A site rich in glycine and other small residues poses a particular chemical problem: it offers few large side chains to grip, and its exposed peptide groups are already satisfied by water. The site considered here, on a META domain-containing protein from Dyadobacter, was of this kind, formed mainly by strands with contributions from helix and loop residues.

The target sequence was: MLTLALANLSCRQEASLQRDLELTGSWKLESIVEDNVQMPATNNQLVTSMVFKDKGELEARTASNFISGYYETGQQNTMQIAGGGTQRTETAWGERFINALPAIDHYELKPDRLILYYQNTNQLIFSRMIQ

The starting binder was a 125-residue nanobody: QVQLVETGGGLVQTGGSLRLSCKASGRTGFIWAMGWFRQAPGKERDFVAKINWLDGITTYADSVKGRFTISRDNASNMVYLLMNNLKPEDTAVYYCAAIGWSMGDSVSPEDYDYWGQGTQVTVSS

In silico complex, binder last:
């Protein structure tokens, strides 16, 4: 009686926590921190996004370019990205985003916040997209 | 983290054919593209051919287009360069190369992260 009820509650809680902390899904780039300077996205820059898929595929975009590739995560939230994309002219914002991707080495994940770290303490800061 | 080993070089007469092979090992899941470069004595490494790993799209230098064919075997992590109608100016050390990140065409040696040790191709008159 008690054991069955506790197991059911634990399984539901664990599944909910896994969903809240999942890396997979769509993420909108909110700001870039480079050399301790935070650069928030302007309206045109809010289209910059990443999609992490279940089987290690990723997609990303800027206003100008599309990127496809792969990612792998490891213990202690390490991350490595490989990929490529189109080479249309970029703004400085888009160029920073694209150049950061191959240099990402770890991440921090919260329910609605993803931080990808590159080149020491530089950061790409995302919010989760509903769609 | 990726190791590349070329085989298949040698001596061949003008008009002949040769197939180079490149075996990739290590963390090959992070290869975005592989290609071949060549270096004649006293010259820089020149682009020969590239194949994208995901979609199989190929790119060739103008000097080899129509004569050389790059292909891949994903199951064995092999890339091949079939060289037909060889000419003395094709004489060079041929290098296999791989890249993990590339925006646009990756035809410059500076774009490539991993390199083999090279295999000699000599085309005699």

All structures, and all judgments of whether binding rose, fell or held, were computed rather than measured. Residues were numbered sequentially along each chain, not by an antibody scheme. Each mutant was made from, and compared with, the best binder so far, termed the parent.

The first mutation, R27Y, replaced a CDR1 arginine that formed a salt bridge with target E72 and a hydrogen bond with target Q80. The mutant was predicted to preserve affinity, and the parent was kept. The tyrosine hydrogen-bonded to E72, which may have offset the lost interactions.

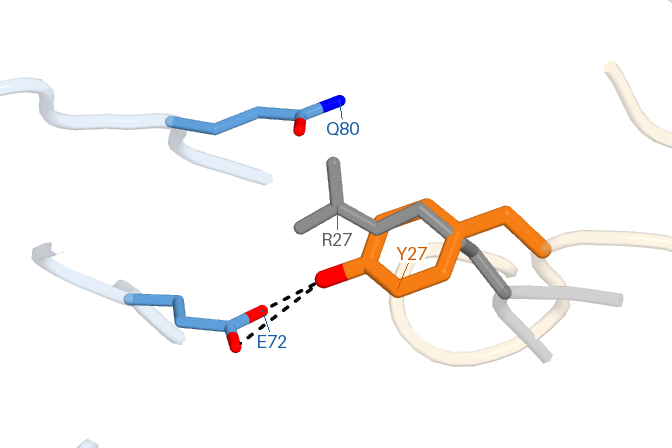
R27Y is shown beside target E72 and Q80, with the old side chain in gray, the new one in orange and target residues in blue. Here and below, any dashes link polar atoms that lie close in one sampled model; only those that persist from model to model count as bonds in the text.

R27Q exchanged the same arginine, the partner of target E72 and Q80, for a neutral amide. Bearing this mutation, the binder was expected to bind with about unchanged strength, and the parent stood. Glutamine made no persistent contact, suggesting that the salt bridge contributed little net energy, as is common for exposed ion pairs.

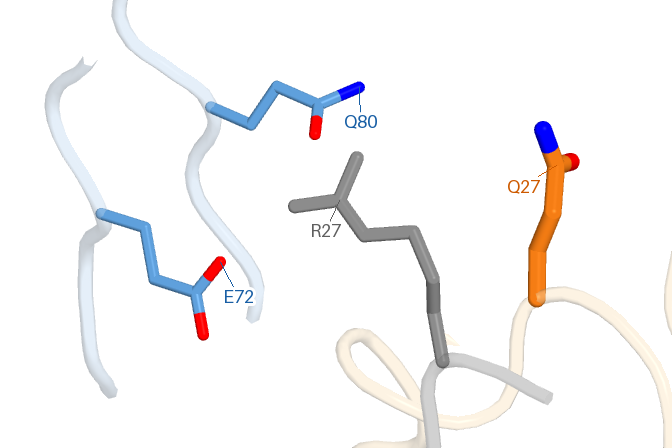
R27Q is shown with target E72 and Q80.

F30R/W32T/L54W/M103Q altered all three CDRs. Binder F30 had rested against target E72, Q80 and A82, W32 against target S68, Y70, G83 and G84, and L54 against target Y70. Binder M103 had contacted target I67, G84, G85 and I98, with a backbone hydrogen bond to Q87. Predicted affinity fell sharply, and the mutant was discarded. It could not be placed reliably on the target. Making three nonpolar contacts polar was a plausible cause, although no single mutation could be blamed.

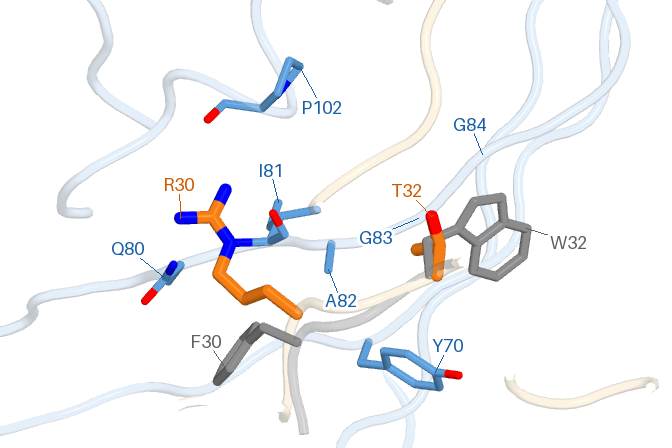
F30R and W32T are overlaid on the parent's pose, near target Y70, Q80 to G84 and P102.

G29R/F30G/I31M/G100I removed the ring lying on target E72, Q80 and A82, and replaced two neighbours that grazed target Y70. It also added a side chain at CDR3 G100, whose backbone paired with that of target G83. These mutations left a comparable binder in the model and were not retained. Positions 29 to 31 made only glancing contacts, while I100 kept the backbone bond and leaned on A82, perhaps compensating for the ring. Binder R27 shifted its hydrogen bond from target Q80 to the I81 backbone.

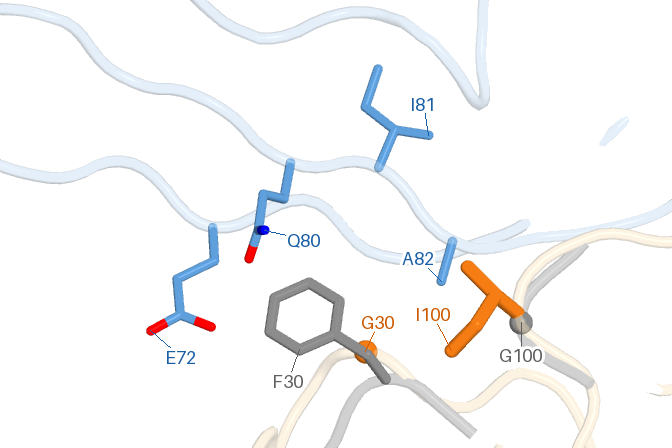
F30G and G100I are shown with target E72, Q80, I81 and A82.

F30R alone replaced the phenylalanine that covered target E72, Q80 and A82. It was classed computationally as affinity-preserving, and the parent remained. The arginine lay along Q80 while binder W32 picked up A82. F30R by itself therefore did not account for the earlier large loss.

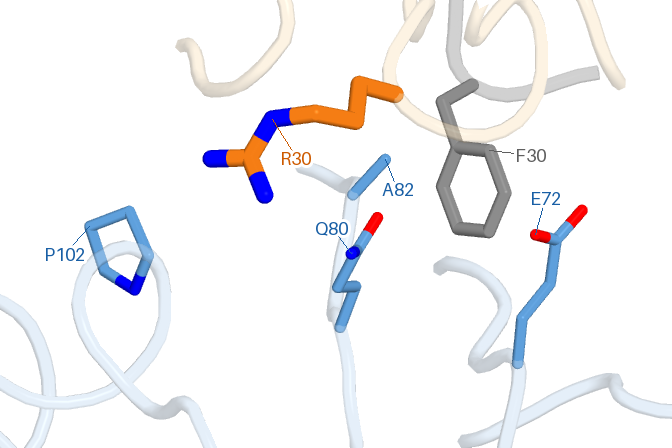
F30R is shown with target E72, Q80, A82 and P102.

S102G removed the side chain of a CDR3 serine whose backbone bonded to those of target G83 and G85. With this mutation, the binder was predicted to bind far less strongly and was rejected. No dependable binding geometry emerged. Glycine can make the same bonds, so the likely cost was flexibility in a segment that had to hold its shape.

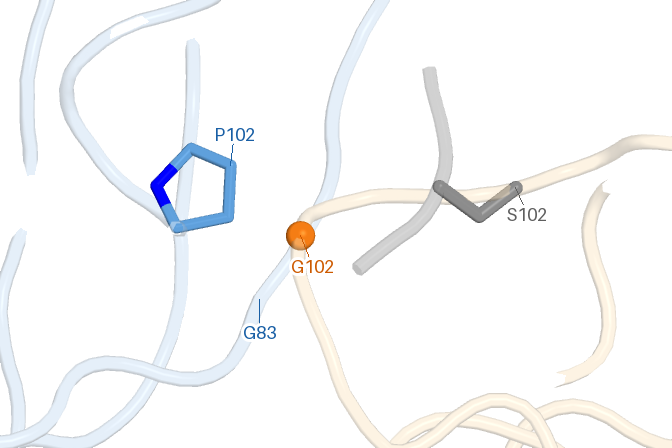
S102G is overlaid on the parent's pose, near target G83 and P102.

G100Q placed an amide side chain where the binder had offered only a backbone bond to target G83. Computed affinity improved, and this mutant became the parent. Glutamine kept that bond, rested on target A82 and hydrogen-bonded to the backbones of target I81 and P102, although binder F30 lost contact with A82. The amide probably helped by satisfying exposed peptide groups.

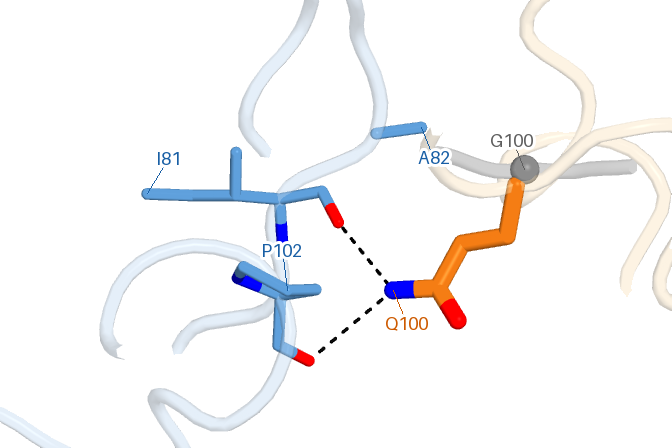
G100Q is shown with target I81, A82 and P102.

F30I/L54D/Q100L/G104N replaced that glutamine together with F30, then on target Q80, L54, on target E57 and Y70, and G104, backbone-bonded to target G85. The combination left a far weaker predicted binder, which was dropped. Without a reliable modelled complex, the cause remained open: candidates included the lost amide, an acid near E57 and a side chain at 104.

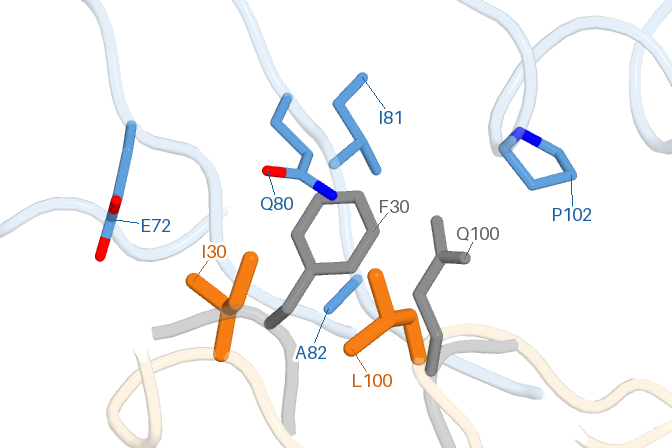
Q100L and F30I are shown with target E72, Q80, I81, A82 and P102.

G29A added a methyl group at a CDR1 position with no lasting target contact. The mutant was predicted to be affinity-preserving and was not adopted. Alanine only brushed target Y70, E72 and A82, apparently burying too little surface to matter.

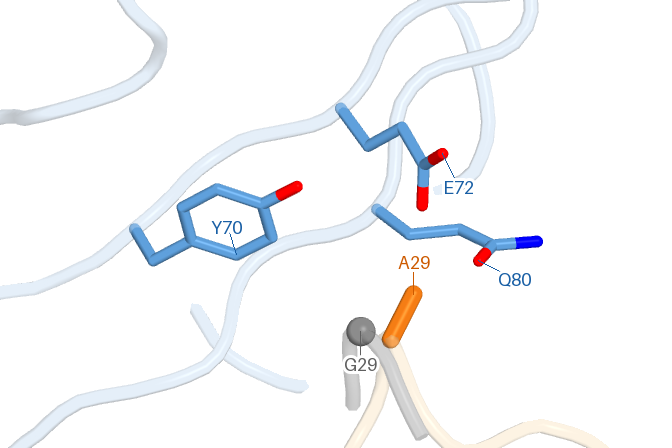
G29A is shown with target Y70, E72 and Q80.

G104Q changed only the glycine paired with the backbone of target G85. Carrying it, the binder was expected to bind much less strongly, so the parent was kept. Glutamine lay against target Q87, but the backbone bond was gone. That pairing may have required a close approach or backbone angles best suited to glycine.

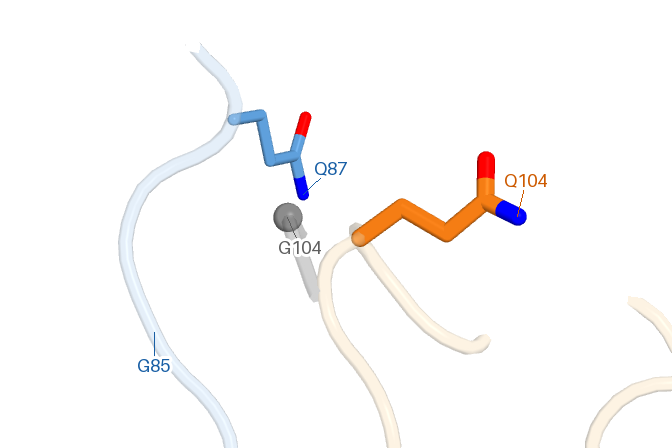
G104Q is shown with target G85 and Q87.

F30M substituted a flexible thioether for a ring that, in this parent, contacted only target Q80. Modelled affinity rose, and the mutation was carried forward alongside G100Q. Methionine reached target E72, Q80, I81 and A82, presumably following the surface more closely than the rigid ring could.

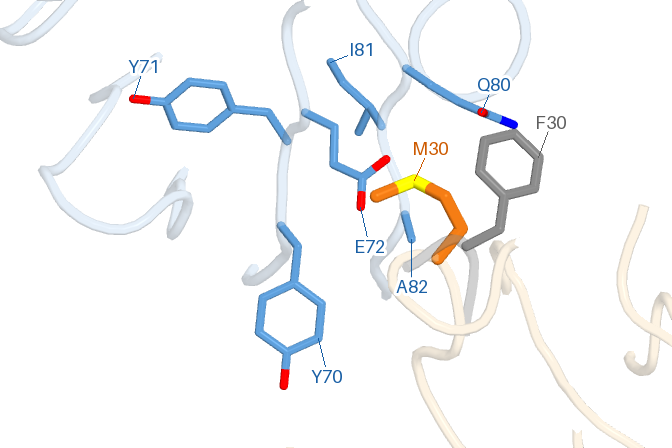
F30M is shown with target Y70 to E72 and Q80 to A82.

Q100G reverted the glutamine that touched target A82 and bonded to the I81 and G83 backbones. It left the binder weaker by prediction, and glutamine stayed. Of those contacts only the G83 bond survived. Although binder S102 regained its bond to target G85, the result supported a contribution from the glutamine side chain itself.

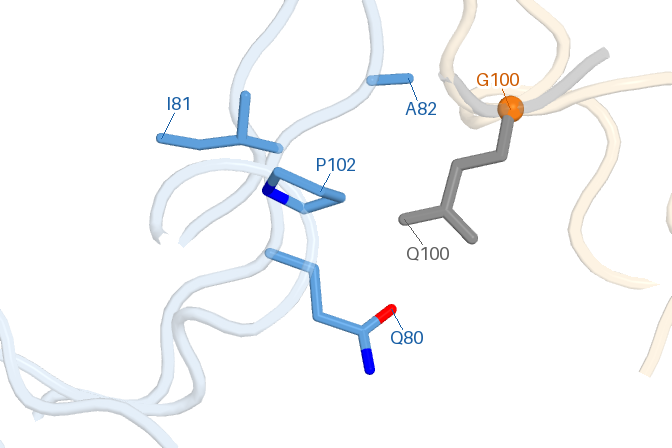
Q100G is shown with target Q80, I81, A82 and P102.

S102H enlarged the serine whose backbone paired with target G83. The calculation marked it as affinity-preserving, and serine was kept. Histidine maintained the bond, and binder M103 recovered a backbone hydrogen bond to target Q87. Taken with S102G, this suggested that having a side chain to restrain the backbone mattered more than its identity.

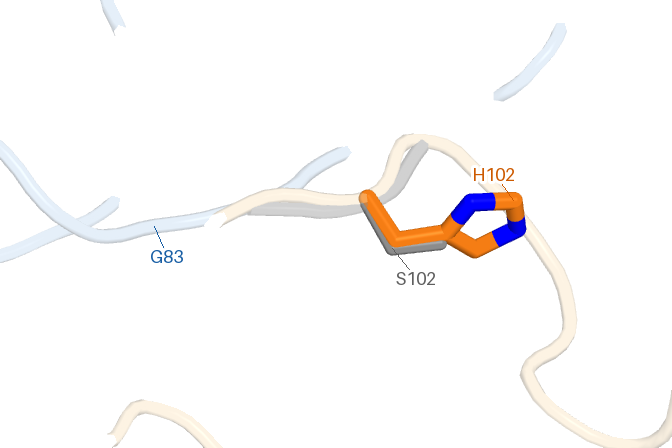
S102H is shown with target G83.

R27N/M30V/L54E/G104H replaced the arginine bound to target E72 and Q80, the methionine spanning target E72 and Q80 to A82, the leucine on target Y70 and the glycine paired with target G85. So mutated, the binder was predicted to bind far more weakly and was set aside. Asparagine and valine retained only Q80, glutamate scarcely reached Y70, and histidine traded the G85 bond for contact with target Q87. The resemblance to G104Q implicated position 104, though the other mutations may have contributed.

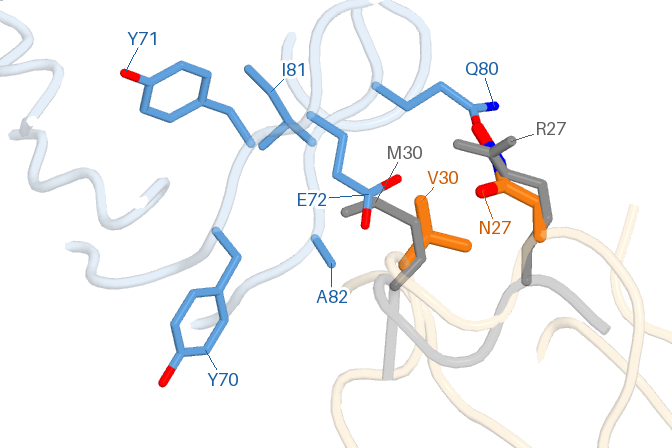
M30V and R27N are shown with target Y70 to E72 and Q80 to A82.

R27E/G29D/W32H/L54P changed the same arginine and leucine, a glycine skimming target Y70 and E72, and the tryptophan covering target S68, G69, G83 and G84. Computed affinity was greatly diminished, and the parent stood. The salt bridge vanished, aspartate sat close to the like-charged E72, histidine kept only G83, and proline made no stable contact. Charge repulsion and lost packing were both plausible causes, but could not be separated.

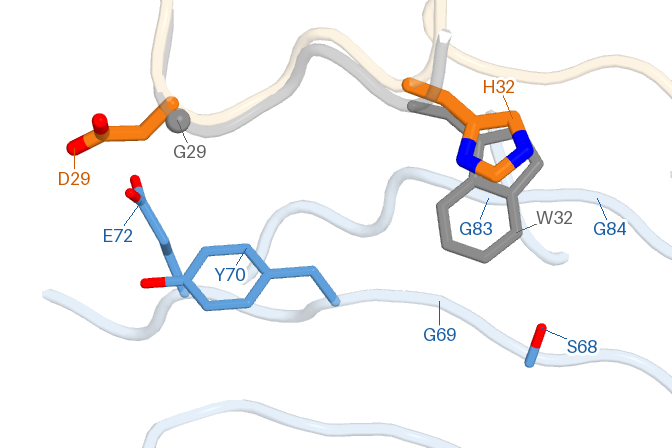
W32H and G29D are shown with target S68 to Y70, E72, G83 and G84.

G29S/W53L/L54F/S108G altered the glycine near target Y70 and E72, the leucine on Y70, and two binder residues without persistent target contacts. The mutations left a stronger predicted binder and were adopted together. Serine hydrogen-bonded to E72 and phenylalanine lay against target E57, while binder L53 and G108 remained unengaged. The new contacts could explain the gain, but no mutation was tested alone, and effects on loop shape were also possible.

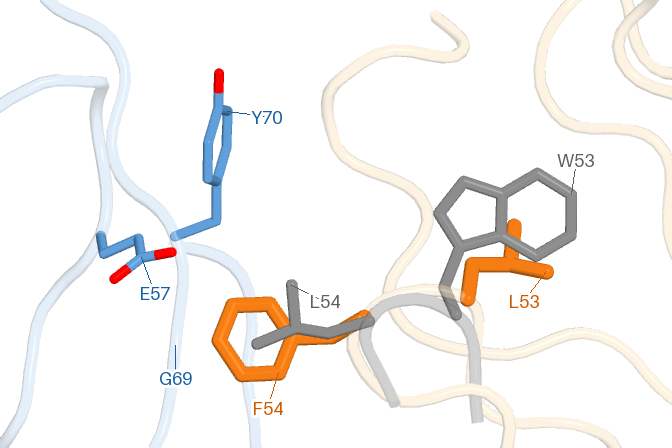
L54F and W53L are shown with target E57, G69 and Y70.

This mutant was the best design overall. It carried G29S/F30M/W53L/L54F/G100Q/S108G and was predicted to bind far better than the starting nanobody.

Its sequence was: QVQLVETGGGLVQTGGSLRLSCKASGRTSMIWAMGWFRQAPGKERDFVAKINLFDGITTYADSVKGRFTISRDNASNMVYLLMNNLKPEDTAVYYCAAIQWSMGDSVGPEDYDYWGQGTQVTVSS

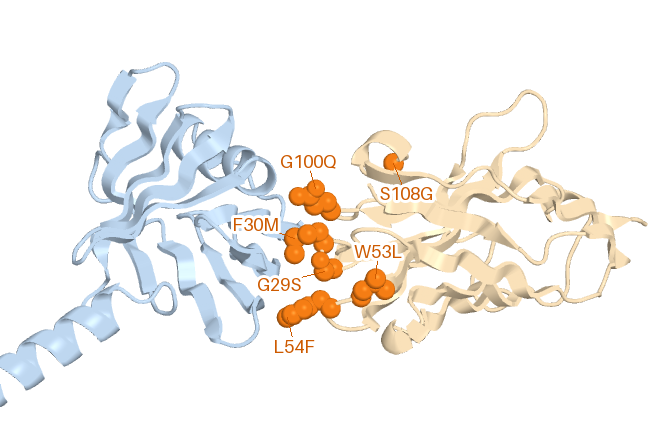
The final complex is shown with the target in pale blue, the binder in pale orange and the side chains that differ from the start as orange spheres.

Taken together, the predictions favored a binder whose CDR3 paired its backbone with target G83 and G85. That called for glycine at binder position 104, a residue with a side chain, such as serine or histidine, at 102, and glutamine at 100 to reach further target backbone. Binder W101 and M103 covered the nonpolar patch of target I67, I81, I98, L101 and P102, although the former was never mutated and the latter never alone.

Around this core, the predictions favored methionine at binder position 30 and, on the evidence of combined mutations only, tryptophan at 32, serine at 29 and phenylalanine at 54. Position 27 tolerated neutral tyrosine or glutamine. The clearest changes to avoid were glycine at 102 and a bulky side chain at 104, followed, less certainly, by acidic residues facing target E57 or E72.